# Fitting a nanobody to a charged helical surface

The target, a DUF4164 domain-containing protein from Alphaproteobacteria, presents helices on which charged and polar side chains surround a tryptophan and an isoleucine. A binder must cover these greasy groups while replacing the hydrogen bonds that their polar neighbors make with water.

Target: MSLSPHDFNLRNHCRSLRTEMAGVRSDLSRLETERSDLRQEWERITSERHDGATGDRLEAIKAEQGRLRGRINVSETLIRQANERLKALTNDWDISGCNRA

Starting nanobody: QVQLVESGGGLVRPGGSLRLSCAASGSGFRDYMLGWYRQAPGKQRELVARIGTLGITKYADSVKGRFTISRDNAKNAVYLQMNSLKPEDTAVYYCNAIDIWDTDGDYWGQGTQVTVSS

Modelled complex:
Amino acid sequence: MSLSPHDFNLRNHCRSLRTEMAGVRSDLSRLETERSDLRQEWERITSERHDGATGDRLEAIKAEQGRLRGRINVSETLIRQANERLKALTNDWDISGCNRA
Amino acid sequence: QVQLVESGGGLVRPGGSLRLSCAASGSGFRDYMLGWYRQAPGKQRELVARIGTLGITKYADSVKGRFTISRDNAKNAVYLQMNSLKPEDTAVYYCNAIDIWDTDGDYWGQGTQVTVSS
């Protein structure tokens, strides 16, 4: 015996939301790990600069600081976008009544 | 543009404790690498403690186990808890901030005097 058309459609919608939300949460975990790694590397080379690096090493550090800053900025943007998506999916989940499942 | 203001210095007897605070003005505090440095008369300024944006800390060997650096991003503040103070800790203590987003962002406070004496 099958569900009513309405109950079947709601069940499919909630399952789709659950799947996409899990994917976005996985992406966030990966992105947050990448952001942490980038920030740690920036802190490491910045500490070396602050501890008195000179000459060619200093110029290399400055260049790498710039590259890391760019990558950190991209990671922050992607994390923000993923959080916005998760918020939208959560709102749809709540409005649809999927919590009742 | 960052302004840093230290407080909490003073005169204390050997074995005593002090807690230094550094308040930062402006936005972006969570993106600062923060540190405490000290300079005694006739000596070069030296690192005491550093704390990164993720809370990773580094200490000078002379203060390990006695001093603790911490940060509170909600209050825009960094702290140095100084325990078991020795006369050798006598110095002006400076707060330092380095901003990820500012190529030349190396900011210093005006300093707070710590004197450890009988």
């Amino acid at each position: 015996m099958s569900l009513s058309p309405h109950d079947f459609n709601l069940r499919n919608h909630c399952r789709s939301l659950r799947t996409e939300m899990a994917g976005v949460r996985s992406d966030l975990s990966r992105l947050e790990t990448e952001r942490s790694d980038l920030r740690q590397e920036w802190e490491r080379i910045t500490s070396e600069r602050h501890d008195g690096a000179t000459g060619d090493r200093l110029e290399a550090i400055k260049a790498e600081q710039g590259r890391l800053r760019g990558r950190i900025n991209v990671s922050e943007t992607l994390i923000r976008q993923a959080n916005e998506r998760l918020k939208a999916l959560t709102n749809d989940w709540d409005i649809s009544g999927c919590n009742r499942a | 543009q960052v302004q840093l203001v230290e407080s909490g210095g003073g005169l204390v007897r050997p074995g005593g404790s002090l807690r230094l605070s550094c308040a930062a003005s402006g936005s972006g505090f969570r993106d600062y690498m923060l540190g405490w440095y000290r300079q005694a008369p006739g000596k070069q300024r030296e690192l005491v403690a550093r704390i990164g944006t993720l809370g990773i800390t580094k200490y000078a060997d002379s203060v390990k186990g006695r001093f603790t650096i911490s940060r509170d991003n909600a209050k825009n503040a960094v702290y140095l808890q100084m325990n078991s103070l020795k006369p050798e800790d006598t110095a002006v203590y400076y707060c330092n901030a380095i901003d990820i987003w500012d190529t030349d962002g190396d900011y210093w406070g005006q300093g707070t005097q710590v004197t450890v004496s009988s």

Numbering runs sequentially along each chain rather than following an antibody scheme. All structures and effects on binding are computational predictions, not measurements. Each mutation is made in the nanobody, on the best design so far, and compared with that design.

## Trial 1: I98P

I98, in CDR3, rests against target W42, T46 and H50. Proline is computed to be strongly unfavorable, and no reliable binding mode emerges. Its ring probably distorts the loop and cannot fill the same space.

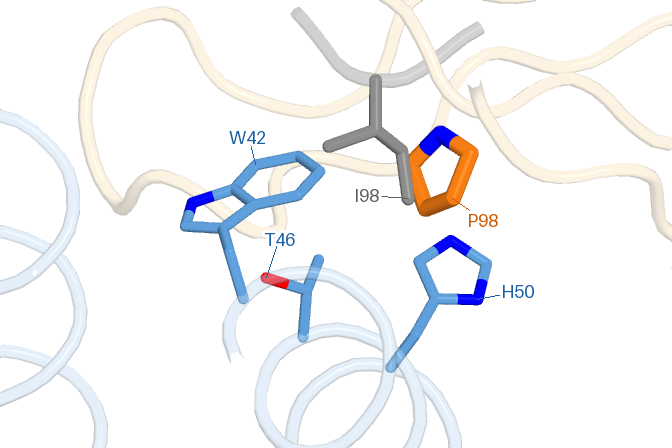
I98P, overlaid on the earlier pose, by target W42, T46 and H50, with the old side chain gray, the new one orange and the target blue. Dashes in these pictures mark polar contacts in a single prediction; the text follows the consensus of the predictions, so the two can differ.

## Trial 2: R30Q

R30, in CDR1, only grazes target R39. With glutamine, the modelled interaction gets weaker. Q30 finds no lasting partner, while I98 loses target W42 and W101 loses target N73, suggesting an indirect effect on CDR3.

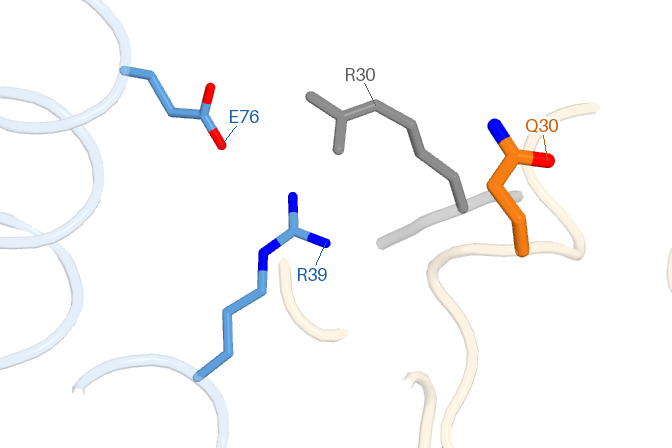
R30Q near target R39 and E76.

## Trial 3: R50P

R50, in CDR2, lies against target S47, hydrogen-bonds to it and forms a salt bridge with target D51. Proline comes out behind in the prediction, leaving the placement uncertain. It can supply neither polar interaction and may also strain the backbone.

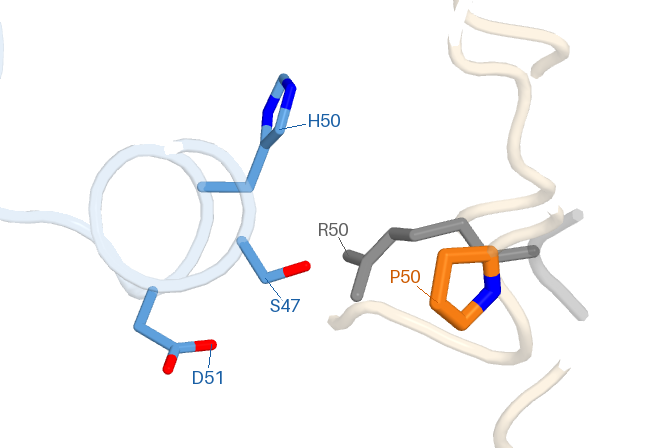
R50P near target S47, H50 and D51.

## Trial 4: D31S

D31, in CDR1, forms a salt bridge with target R39. Serine is expected to hurt. S31 makes no steady contact, and I98 and I100 lose some packing, so the charge pair may help seat the neighboring loop.

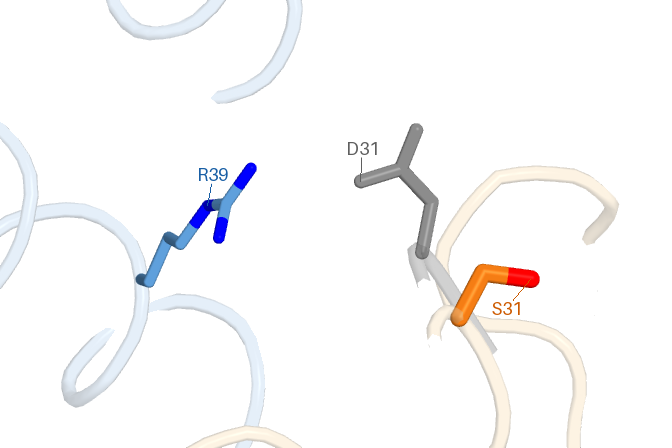
D31S beside target R39.

## Trial 5: L54K

L54, in CDR2, nestles against target S36, R39 and Q40. Lysine makes the modelled interaction much weaker, with no trustworthy pose. A positive charge is probably unwelcome so near target R39.

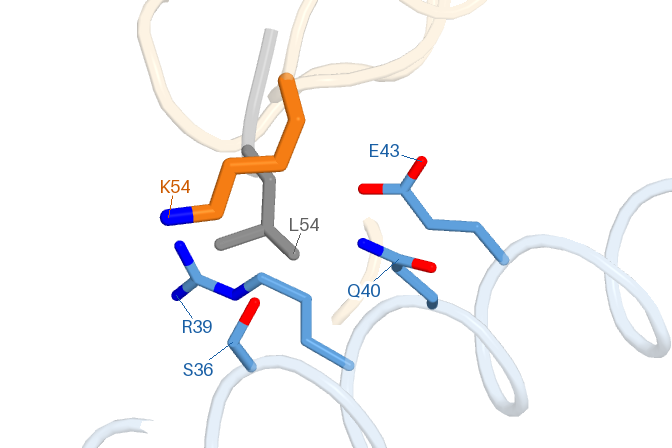
L54K, overlaid on the earlier pose, by target S36, R39, Q40 and E43.

## Trial 6: I100F

I100, in CDR3, touches target R39 and W42 and makes a backbone hydrogen bond to target R69. Phenylalanine leaves the prediction essentially unchanged and is not kept. F100 adds contact with target E43 and shifts its backbone bond to target W42, but I98 loses target W42 and T46. Gains and losses seem to cancel.

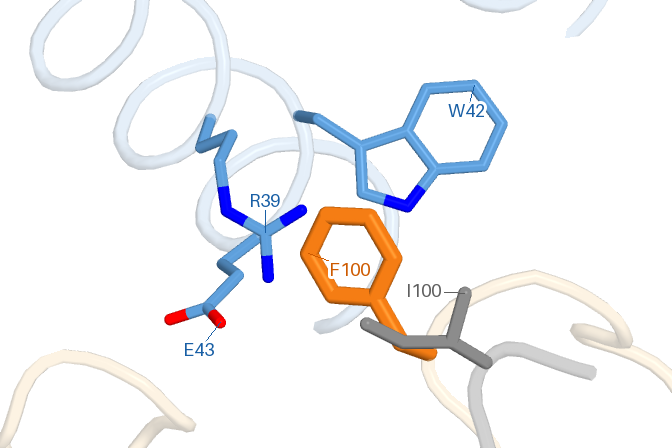
I100F by target R39, W42 and E43, with the old binder overlaid on the new pose.

## Trial 7: T53G

T53, in CDR2, hydrogen-bonds to target E43 through both backbone and side chain. Glycine is computed to be unfavorable. Only the backbone bond survives, which suggests that the hydroxyl contributes.

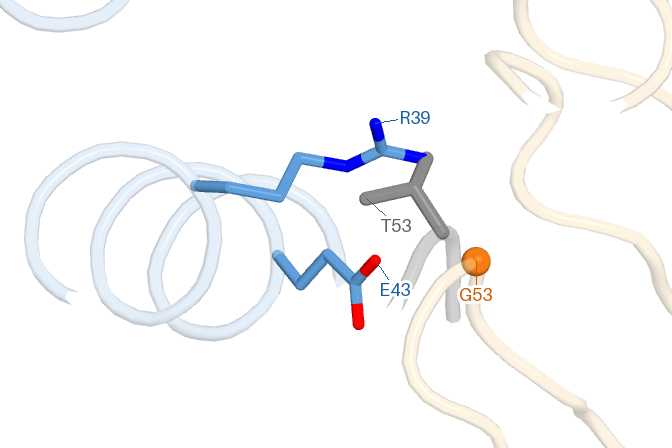
T53G near target R39 and E43.

## Trial 8: I100L

I100 still leans on target R39 and W42, its backbone bonded to target R69. Leucine comes out ahead in the prediction and is carried forward. L100 retains the backbone bond and the contact with target W42, trading R39 for I72. Branching farther from the backbone apparently lets it bridge these two hydrophobic target residues.

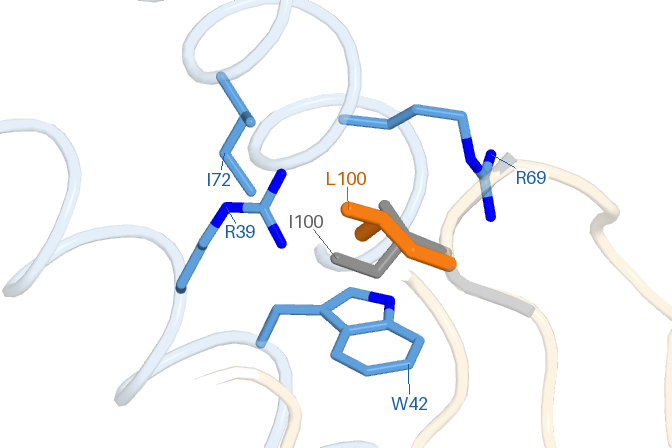
I100L among target R39, W42, R69 and I72.

## Trial 9: D106S

D106, in CDR3, just brushes target H50. Serine is expected to hurt badly. Although S106 hydrogen-bonds to that histidine and L100 and W101 gain contacts, nanobody M33, R50 and L54 each lose one. The negative charge may help maintain the overall fit.

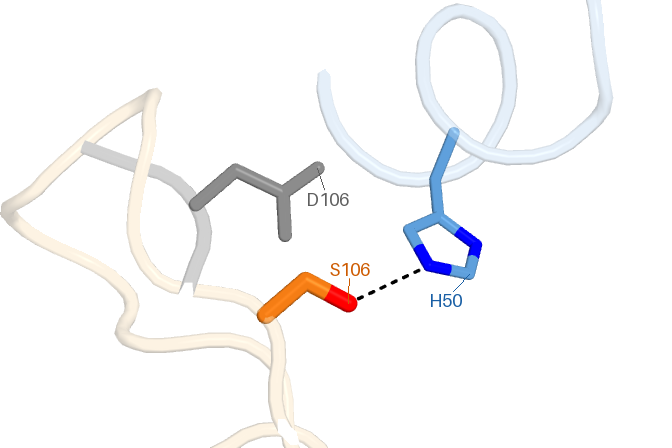
D106S beside target H50.

## Trial 10: T53H

In the best design so far, T53 hydrogen-bonds to target R39 as well as E43. The modelled interaction weakens with histidine. H53 touches both and keeps the bonds to target E43, but the bond to R39 disappears, and nanobody M33 loses target W42. The ring may be too bulky here.

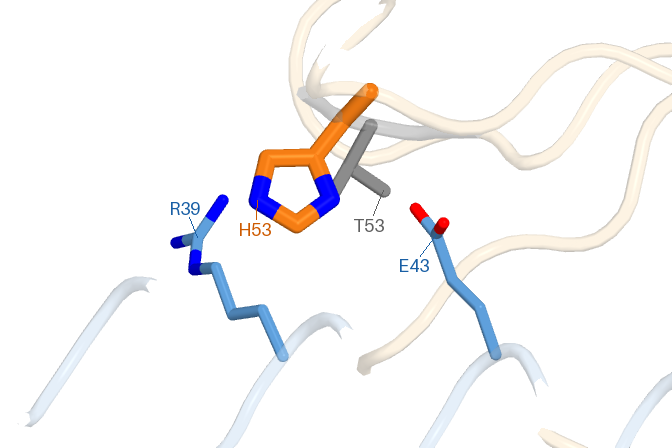
T53H by target R39 and E43.

## Trial 11: M33L

M33, in CDR1, lies across target W42, E43, T46 and S47. Leucine is computed to be roughly neutral, so methionine stays. L33 keeps all but target S47, and nanobody D106 gains a hydrogen bond to target H50. Either nonpolar side chain seems adequate.

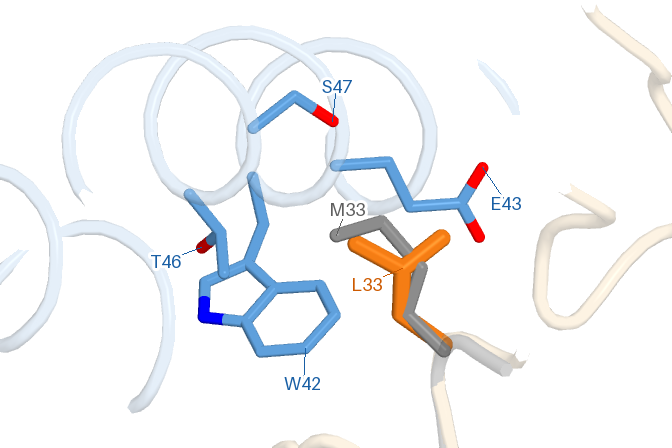
M33L against target W42, E43, T46 and S47.

## Trial 12: T53K

T53 links target R39 and E43 through hydrogen bonds. Lysine falls far behind in the prediction and yields no dependable pose. It could in principle pair with target E43, but its length and possible repulsion from target R39 probably outweigh that.

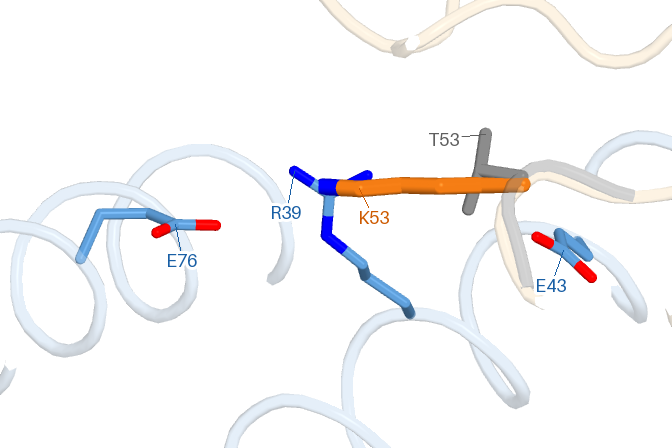
T53K, overlaid on the earlier pose, by target R39, E43 and E76.

## Trial 13: T103Q

T103, in CDR3, makes a backbone hydrogen bond with target R49. With glutamine, the modelled interaction gets stronger, and the mutation is kept alongside I100L. Q103 hydrogen-bonds instead to target Q65 and R69 and lies along that arginine, while D106 gains a bond to target H50. The longer reach of the amide, which both donates and accepts hydrogen bonds, likely explains the gain.

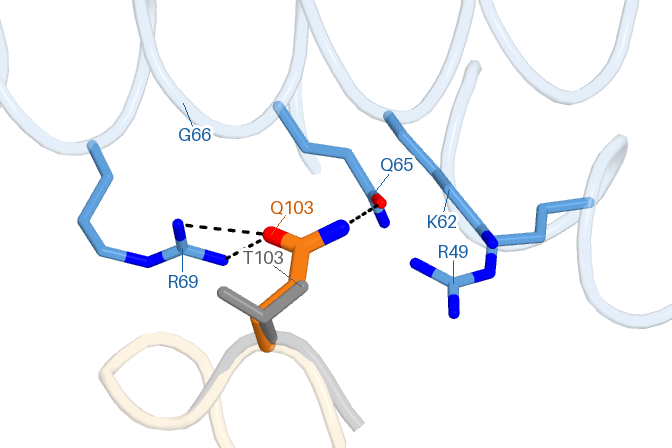
T103Q among target R49, K62, Q65, G66 and R69.

## Trial 14: D106N

D106 now hydrogen-bonds to target H50. Asparagine is computed to be highly unfavorable, and the nanobody cannot be placed with confidence. Asparagine has nearly the same shape as aspartate but, like serine, is neutral, which again points to the charge.

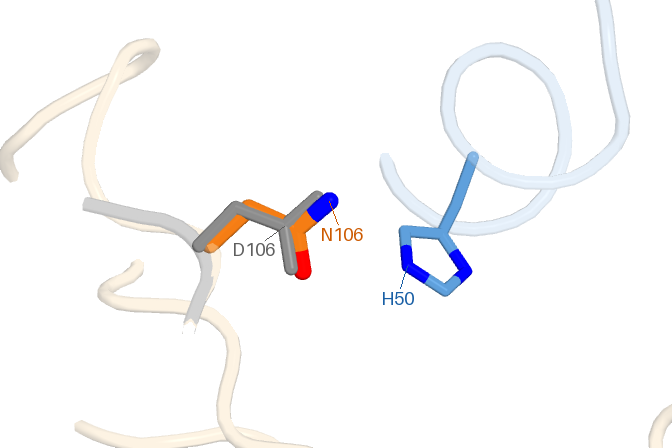
D106N, overlaid on the earlier pose, beside target H50.

## Trial 15: Q103W

Q103 hydrogen-bonds to target Q65 and R69 and rests along the latter. Tryptophan is expected to hurt. W103 loses both bonds and only skims target R69, so extra bulk appears to be no substitute for well-placed polar atoms.

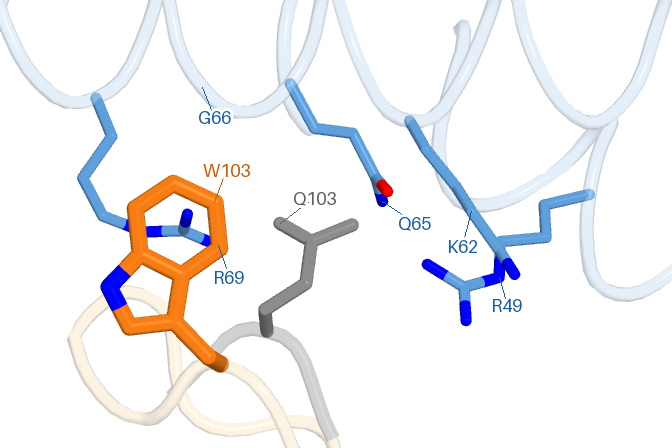
Q103W among target R49, K62, Q65, G66 and R69.

## Trial 16: D99S

D99, in CDR3, has only marginal contact with target W42. Serine makes little difference to the prediction and is not adopted. S99 is equally peripheral, so this charge seems dispensable.

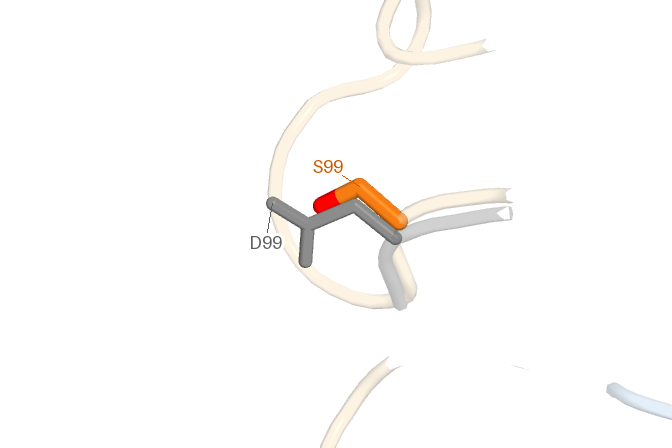
D99S, with no target residue near enough to draw.

## Trial 17: R50K

Nanobody R50 still holds target S47 and D51 through packing, a hydrogen bond and a salt bridge. Lysine comes out far behind in the prediction, without a credible pose. Since it preserves the charge, arginine's reach and flat, multi-donor guanidinium group are probably what matter.

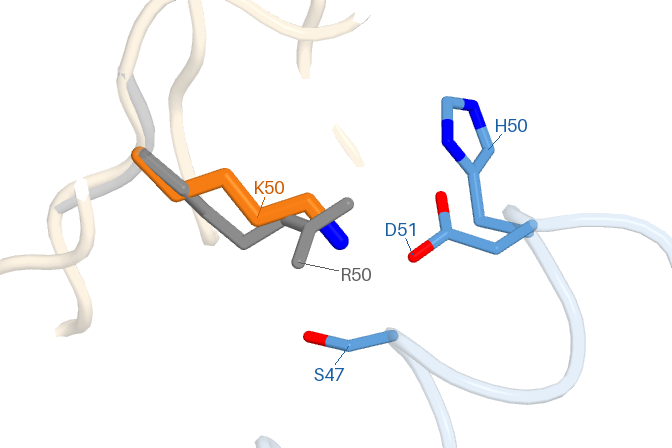
R50K, overlaid on the earlier pose, by target S47, H50 and D51.

## The resulting design

The best design overall carries I100L and T103Q. It comes out far ahead of the start in the prediction, although confidence in its modelled interface is only moderate.

Final nanobody: QVQLVESGGGLVRPGGSLRLSCAASGSGFRDYMLGWYRQAPGKQRELVARIGTLGITKYADSVKGRFTISRDNAKNAVYLQMNSLKPEDTAVYYCNAIDLWDQDGDYWGQGTQVTVSS

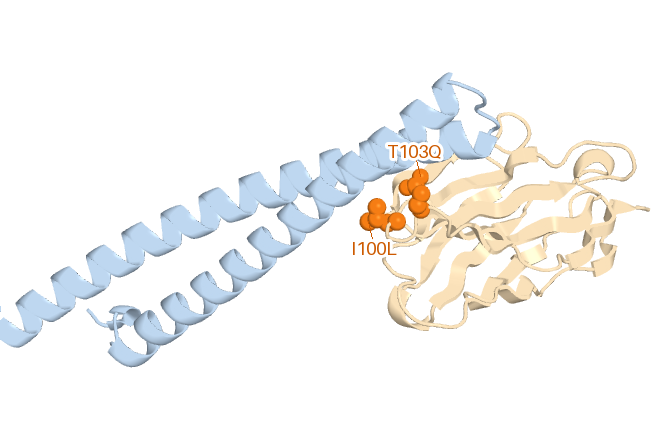
The final complex, with the target pale blue, the nanobody pale orange and the mutated side chains as orange spheres.

## What this target wants from a binder

The predictions favor nonpolar side chains around target W42: methionine or leucine at nanobody position 33, isoleucine at 98, and leucine at 100, which also reaches target I72. Nanobody L54 covers target S36 and R39. Nanobody Y37 and W108 meet target H50, I56 meets target Q40, and W101 covers target R69, I72 and N73, though none of these four was varied.

Around that core, the predictions favor closely matched polar groups: aspartate at 31 for target R39, arginine at 50 for target S47 and D51, threonine at 53 for target R39 and E43, glutamine at 103 for target Q65 and R69, and aspartate at 106 for target H50. Nanobody R30 also appears worth keeping despite its slight contact.

They disfavor proline at 50 or 98, lysine at 50, 53 or 54, glycine or histidine at 53, tryptophan at 103, and neutral replacements at 31 or 106. Even swaps that preserve charge or shape, such as R50K and D106N, can carry a large predicted cost.